The target was a putative pre-16S rRNA nuclease from Synergistales.

Target sequence: MGNILALDIGSVRIGVAISDPLGIFAQGVGFLDAKGNWLEELARIINEHDVSTIVVGLPVRTTGKQDREANKIVALVEKLKKIFPDITFILWDERYTTAMAQKFLRESNMSGEKRRSKVDMVAASLLLQSYLDFKNLSDNPKNC

Starting antibody Fv, numbered sequentially along each chain: VH: DVQLQESGPSLVKPSQTLSLTCSVTGDGFFVFNASWIRKFPGNRLEYMGYVTIFGVTHYNPSLKSRISITRDTSKNQYYLDLNSVTTEDTATYYCANGGGEYWGQGTLVTVSA VL: DIVLTQSPATLSVTPGNSVSLSCRASQSVGSYLHWYQQKSHESPRLLIKYASKSMSGIPSRFSGSGSGTDFTLSINSVETEDFGMYFCQQLGSYNYTFGGGTKLEIK

In silico complex, binder last:
Amino acid sequence: MGNILALDIGSVRIGVAISDPLGIFAQGVGFLDAKGNWLEELARIINEHDVSTIVVGLPVRTTGKQDREANKIVALVEKLKKIFPDITFILWDERYTTAMAQKFLRESNMSGEKRRSKVDMVAASLLLQSYLDFKNLSDNPKNC
Amino acid sequence: DVQLQESGPSLVKPSQTLSLTCSVTGDGFFVFNASWIRKFPGNRLEYMGYVTIFGVTHYNPSLKSRISITRDTSKNQYYLDLNSVTTEDTATYYCANGGGEYWGQGTLVTVSA
Amino acid sequence: DIVLTQSPATLSVTPGNSVSLSCRASQSVGSYLHWYQQKSHESPRLLIKYASKSMSGIPSRFSGSGSGTDFTLSINSVETEDFGMYFCQQLGSYNYTFGGGTKLEIK
Repeated sequence: MGNILALDIGSVRIGVAISDPLGIFAQGVGFLDAKGNWLEELARIINEHDVSTIVVGLPVRTTGKQDREANKIVALVEKLKKIFPDITFILWDERYTTAMAQKFLRESNMSGEKRRSKVDMVAASLLLQSYLDFKNLSDNPKNC
Repeated sequence: DVQLQESGPSLVKPSQTLSLTCSVTGDGFFVFNASWIRKFPGNRLEYMGYVTIFGVTHYNPSLKSRISITRDTSKNQYYLDLNSVTTEDTATYYCANGGGEYWGQGTLVTVSA
Repeated sequence: DIVLTQSPATLSVTPGNSVSLSCRASQSVGSYLHWYQQKSHESPRLLIKYASKSMSGIPSRFSGSGSGTDFTLSINSVETEDFGMYFCQQLGSYNYTFGGGTKLEIK
């Protein structure tokens, strides 16, 4: 059983989170530079943590612009499947995760720039935790 | 840095409910998940259970009929309720994040008639 | 439940000497084992996660090794601040469990 990793893909930064081995707890790892060589760094993280599943945030589809952003994510995931053929990719709803991240970080008294960089990592963690909770309820309903 | 702090009564009578609060404060990273752990006299540690930021719980089977772990995201607090306590529930109670990287200072709870 | 057996129960050492603390699991936990230090009247402090990954700020004299069922915490050149209790915790299976602890004390 490999670990589960989450990506919150943005135009500037990609938030990264990883699960514990049992798939119970999400923990933020950091972010990748979306305009840099982030695929090479992602490959390193996959190997280092024995990742078998990657959860990718899918933007809300309420406008035509949001449809185009969601289509970009879907197309990117199709490319990632070719690069990492042994990884299971899951598209997961990120509707509430960024808003929750902003709310939690407003209480931290961070500067705007520090808060923005943390928002991506926190959003990736919330995305992953929501997937883990759903999966665990579906797989083990009597344990809740 | 993230700080966790337990609060609640230090003395509880048998058959009552032990109720504790874990408050999360600090600059920087959130605690997304919380665990409750207790240490008995004689240095035995027992994992009691966890709650995720979305309210999903898992409890130690030996406690499942008596334990409730909850959270309030607006207060950044986590709660432990342990029903029908006995003197065997006397312990120091800790809250921690799910990875065990941050622990509260612990609070001693004595169950005595 | 996975039982973690720590040995010895008490380890007496003269500062400057090196020691090894053992944790044996009743079933394989892979590499999913943490080591904690707990001094009197303090909360546990995570030293090593996932058998061998040292936490930030932990002195380099602490190291962890092992996988499966047999794990070791090594302390090279023990210092006076190192005396206290050491616990292992497995995270490879539900009902996370702790070992009974090893007391490291001055000889």

All structures and binding effects described here were computed, not measured in a laboratory.

## VL Y32H

VL Y32, in CDR-L1, rested against target P21. Following Y32H, the complex was predicted to be less stable. The variant could not be placed reliably, but the smaller, more polar histidine may have covered the proline ring less well.

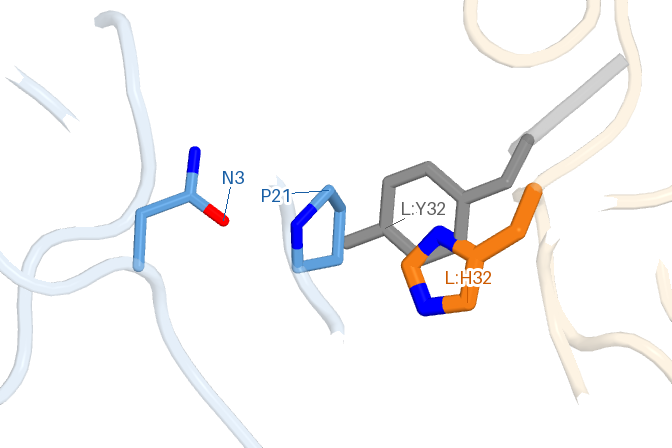
VL Y32H near target N3 and P21, with the old side chain gray, the new one orange and target residues blue. Only one of the repeated predictions is pictured each time, with dashes for its possible hydrogen bonds; the text follows the consensus of the predictions, so the two can differ.

## VH S35Y

VH S35 grazed target F25. In the presence of S35Y, predicted binding appeared greatly diminished. No dependable binding geometry emerged, and the bulky tyrosine may have lacked room. The starting design remained the parent sequence.

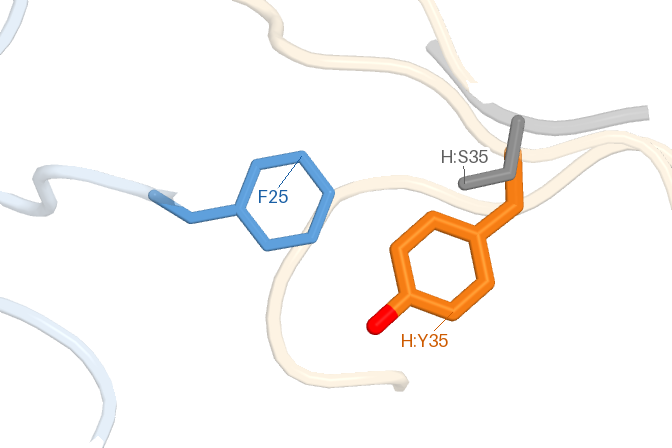
VH S35Y beside target F25.

## VH T52W + VL Y32M + VL K53T + VL Y94M

VH T52 lay against target Q129 and D133, hydrogen-bonding to the latter. VL Y32 contacted target P21, VL Y94 brushed target L22 and I24, and VL K53 had no consistent partner.

Adding these mutations was expected to make binding much weaker. The variant's position was uncertain. Tryptophan in place of the small hydroxyl-bearing threonine was a plausible cause, but it was not tested alone.

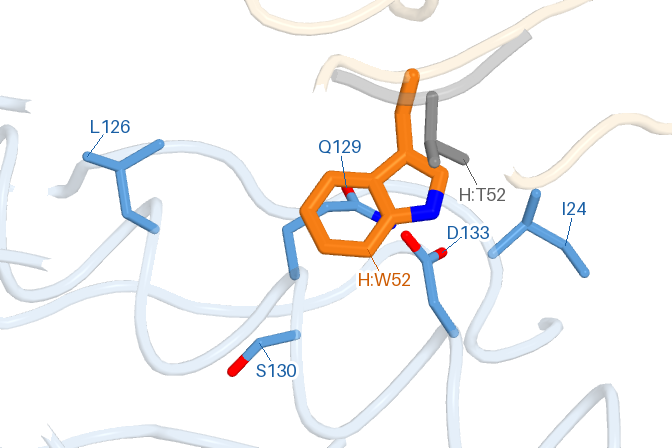
VH T52W, laid onto the earlier pose, with target I24, L126, Q129, S130 and D133.

## VL Y32D

Aspartate replaced the VL tyrosine that lay on target P21. The predicted binding outlook for Y32D was negative. As with histidine, the model found no reliable placement, suggesting that a smaller, polar side chain suited the proline poorly.

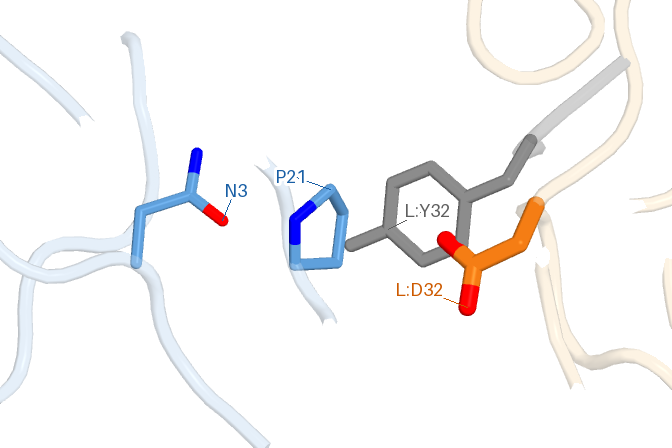
VL Y32D near target N3 and P21.

## VL Y94R

VL Y94, in CDR-L3, made only glancing contact with target L22 and I24. Y94R tightened the binder's predicted hold, and this variant became the parent sequence.

Arginine kept those contacts and also reached lightly to target N140 and N143, so a long polar side chain may have suited this edge. Elsewhere, VH F29 gained target F104 and VH F30 gained target K118, while VL Y96 lost target L22.

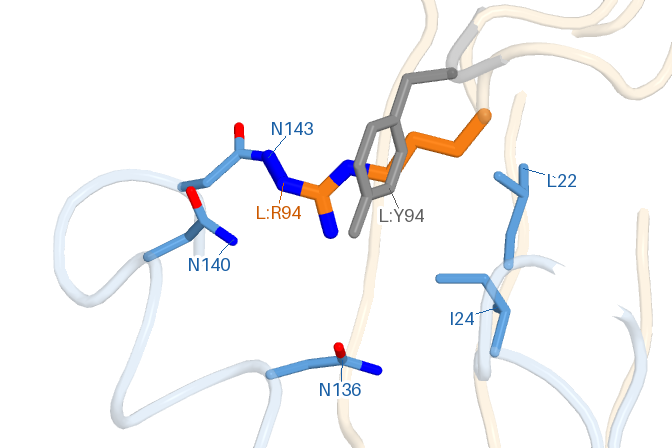
VL Y94R with target L22, I24, N136, N140 and N143.

## VH F29A + VL S93T + VL R94A + VL Y96R

VH F29 packed against target F104, L105 and V122. VL S93 grazed target L22, VL R94 skimmed target L22, I24, N140 and N143, and VL Y96 lay on target F25. This variant was expected to bind more weakly than the parent sequence.

VH A29 lost its contacts and VL A94 no longer reached the asparagines, while VL T93 changed little. VL R96 kept target F25 and formed a salt bridge with target D20, and VH T73 met target F104. The losses apparently outweighed these gains, though no mutation was isolated.

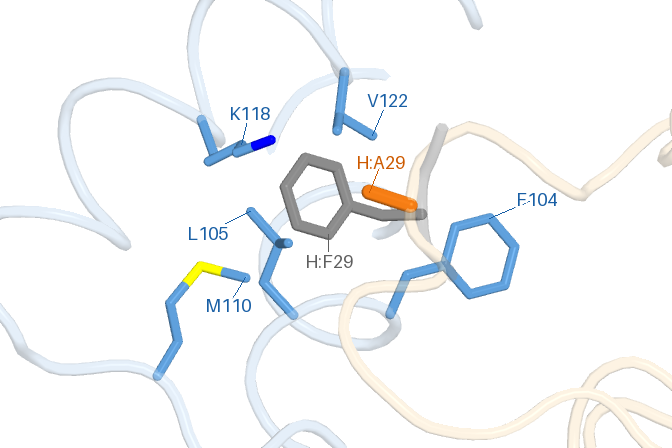
VH F29A with target F104, L105, M110, K118 and V122.

## VL S93R

VL S93 lay just within reach of target L22. Following S93R, the modelled complex was less stable. Arginine touched the leucine just as lightly, and VL Y96 regained contact with it. These contacts did not explain the decline.

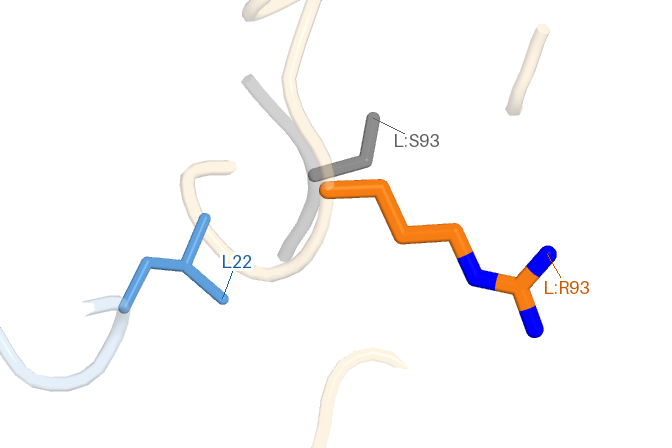
VL S93R beside target L22.

## VL Y96M

VL Y96 rested on target F25. With Y96M, predicted binding appeared essentially unaffected, and the parent sequence was retained. Methionine preserved the contact, suggesting that a flexible nonpolar chain could stand in for the ring.

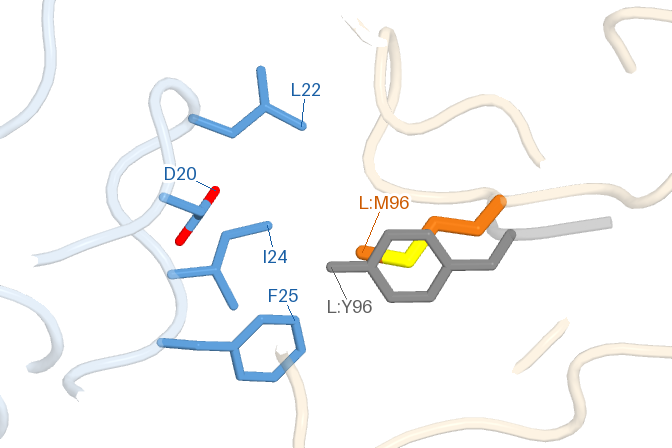
VL Y96M with target D20, L22, I24 and F25.

## VH F54L + VH G98L

VH F54, in CDR-H2, covered target M100, L126, Q129 and S130, while VH G98, in CDR-H3, grazed target F25. Adding both leucines was predicted to make binding much weaker. No trustworthy pose was obtained. Lost aromatic surface, crowding near target F25, or both could have been responsible.

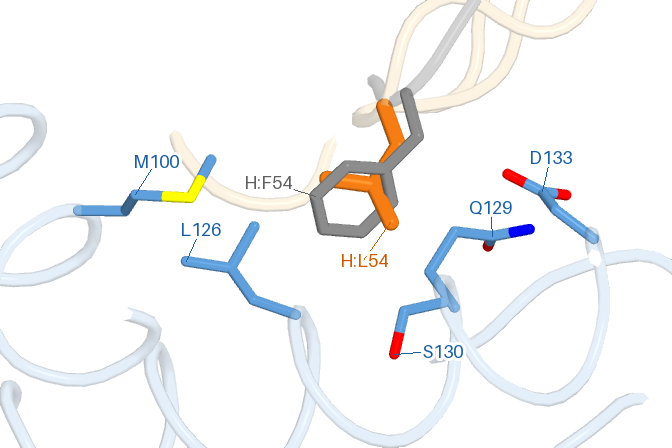
VH F54L with target M100, L126, Q129, S130 and D133.

## VH G98L

Here only the VH glycine bordering target F25 was replaced. The computed binding outlook for G98L was negative, though less severe than for the pair.

Leucine packed against target F25, but VH N33, VH Y50 and VL Y96 all lost that residue, while VH F32 gained target F104. The new side chain probably displaced F25 from its cradle. The milder decline suggested that F54L had added to the preceding loss.

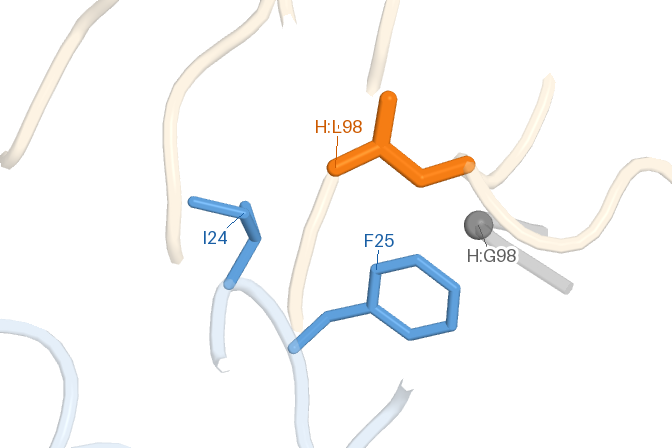
VH G98L with target I24 and F25.

## VH F29R + VH G99N

VH F29 lay against target F104, L105 and V122, whereas VH G99 had no lasting contact. Together, the mutations left the predicted hold tighter, and both entered the parent sequence.

VH R29 had no steady partner, but VH N99 hydrogen-bonded to target Q27. Pairing these amides may have offset the lost hydrophobic packing, although neither mutation was tested separately.

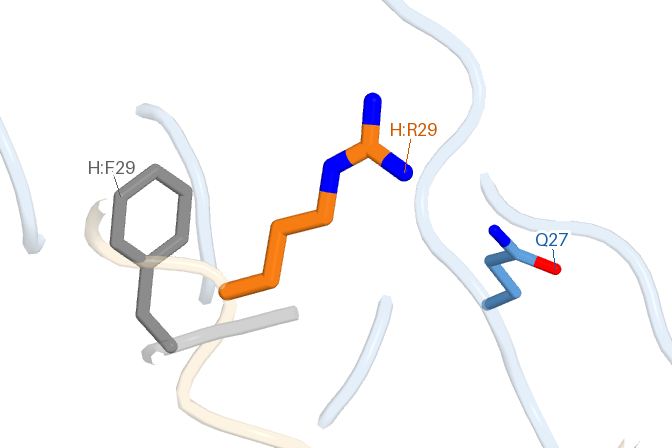
VH F29R, with the old binder laid onto the new pose and target Q27 drawn.

## VH V31K + VL Y32W

VH V31 had no regular contact with the target, and VL Y32 lay on target P21. The double variant was expected to bind more weakly than the parent sequence.

VL W32 kept the proline contact, and VH K31 found no partner. VH R29 gained target G28, and VH F30 exchanged target K118 and V122 for Q27. The hydrogen bond from VH N99 to target Q27 disappeared, a possible cost that could not be assigned to either mutation.

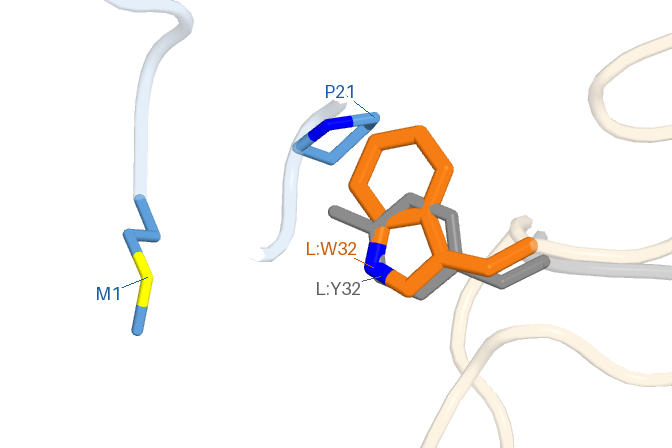
VL Y32W with target M1 and P21.

## VL Y96I

Isoleucine replaced the VL tyrosine contacting target F25. Following Y96I, the complex was computed to be less stable. Isoleucine made no sustained contact, and VH F30 lost target K118. Since methionine had been tolerated in an earlier parent sequence, reach and shape probably mattered more than hydrophobicity alone.

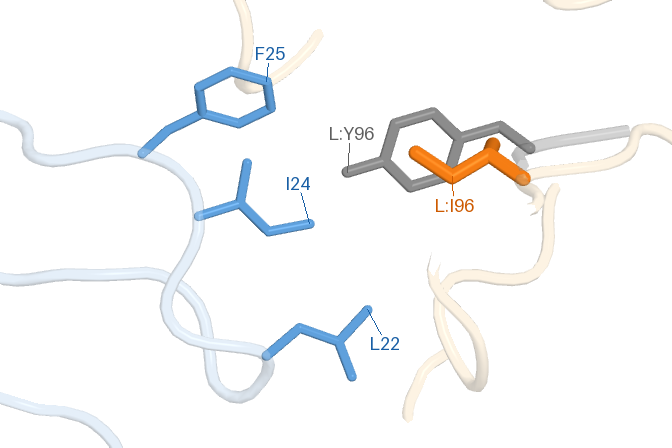
VL Y96I with target L22, I24 and F25.

## VH G28P + VH F32L + VH I53V + VL G92A

VH G28 grazed target K118, VH F32 by now had no steady contact, and VH I53 packed against target F104. VL G92 brushed target L22. In the presence of these mutations, predicted binding appeared enhanced, and all were carried forward.

VH P28 covered target F104, L105 and V122, the patch once occupied by VH F29. VH L32 met target F104, S125 and L126, and VH V53 met target F104, L126 and Q129. VH R29 gained target M121, VH F30 moved from target K118 and V122 to Q27, and VL A92 remained peripheral. Compact nonpolar side chains seemed to fit this helical surface well, though their individual contributions were unresolved.

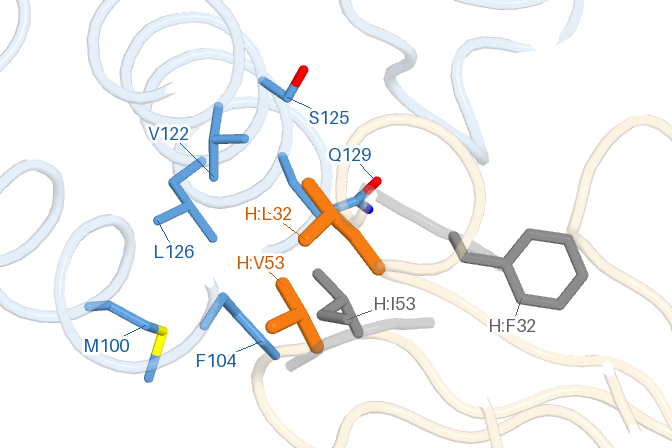
VH F32L + VH I53V with target M100, F104, V122, S125, L126 and Q129.

## VH V31L

VH V31 had no persistent target partner. Adding V31L was predicted to make little difference to binding, and it was not kept. Leucine likewise stayed clear of the target, which probably explained the tolerance.

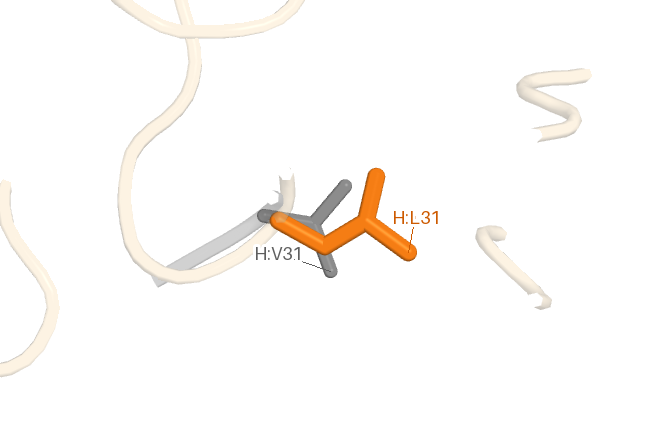
VH V31L, with no target residue close enough to draw.

## VH F54S + VH G98Y + VH N99Q + VL A92N

VH F54 covered target M100, L126, Q129 and S130, and VH N99 hydrogen-bonded to target Q27. VH G98 and VL A92 lightly touched target F25 and L22, respectively. The predicted binding outlook for this variant was strongly negative.

The binder shifted. VH S54 hydrogen-bonded to target D133 but gave up the phenylalanine's packing, VH Y98 met target D20 and F25, and VH Q99 touched target Q27 without a hydrogen bond. VL N92 stayed marginal. VH P28, R29 and T52 lost target F104, M121 and Q129, respectively. The new contacts apparently could not replace the earlier fit, but no single cause was established.

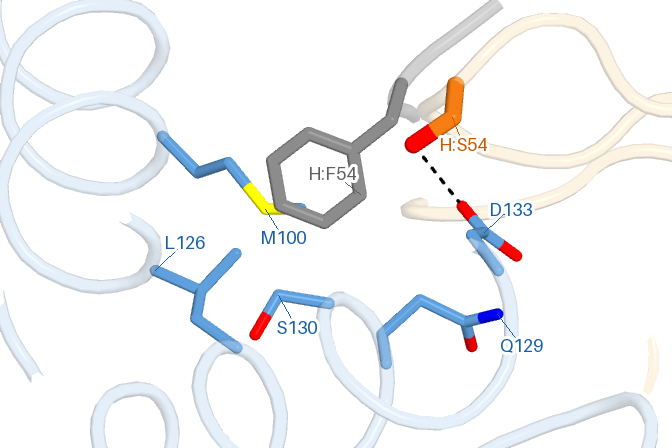
VH F54S with target M100, L126, Q129, S130 and D133.

## VH L32V + VL R94P

VH L32 packed against target F104, S125 and L126, while VL R94 skimmed target L22, I24 and N140. The two mutations loosened the predicted hold relative to the parent sequence.

VH V32 kept leucine's partners and added target A26 and Q129. VH R29 and N33 gained hydrogen bonds to the backbone of target G28 and A26, respectively. VL P94 grazed only target L22. The richer VH contacts did not account for the outcome; losing arginine's reach or constraining CDR-L3 with proline may have contributed.

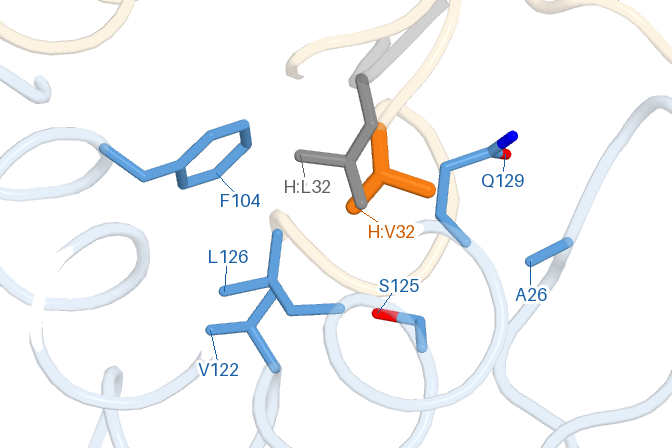
VH L32V with target A26, F104, V122, S125, L126 and Q129.

## What the predictions favored

The best design carried VH G28P + F29R + F32L + I53V + G99N and VL G92A + Y94R, and was predicted to bind far better than the starting design.

Final sequence: VH: DVQLQESGPSLVKPSQTLSLTCSVTGDPRFVLNASWIRKFPGNRLEYMGYVTVFGVTHYNPSLKSRISITRDTSKNQYYLDLNSVTTEDTATYYCANGNGEYWGQGTLVTVSA VL: DIVLTQSPATLSVTPGNSVSLSCRASQSVGSYLHWYQQKSHESPRLLIKYASKSMSGIPSRFSGSGSGTDFTLSINSVETEDFGMYFCQQLASRNYTFGGGTKLEIK

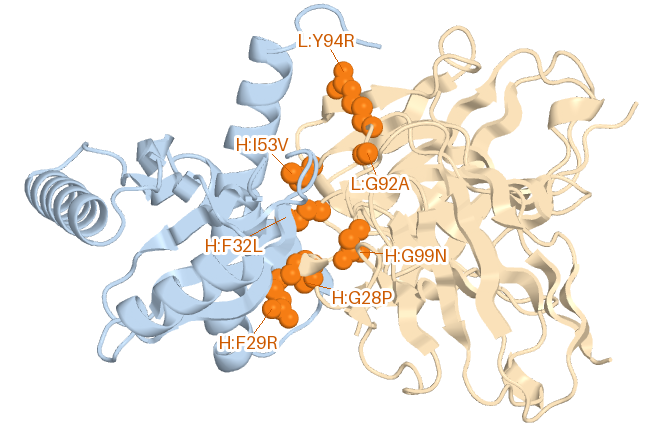
The final complex, with the target pale blue, the binder pale orange and side chains that differ from the start as orange spheres.

The predictions favored nonpolar coverage of the target's helical face: compact VH P28, L32 and V53 around target F104, L105, V122 and L126, and aromatic VH F54 across target M100, L126, Q129 and S130. Polar anchors accompanied this packing, with VH N33, T52 and N99 hydrogen-bonding to target Q129, D133 and Q27, respectively, and VH D27 forming a salt bridge with target K118. Support for several of these choices came only from combined mutations.

Target F25 was best left cradled by VH N33, VH Y50 and a tyrosine or methionine at VL 96. The models also preferred tyrosine at VL 32 against target P21 and arginine at VL 94 near target N140.

They disfavored bulk at VH 35 and 98, smaller polar residues at VL 32, arginine at VL 93 and isoleucine at VL 96. Additional contacts offered little when they came at the expense of the existing fit.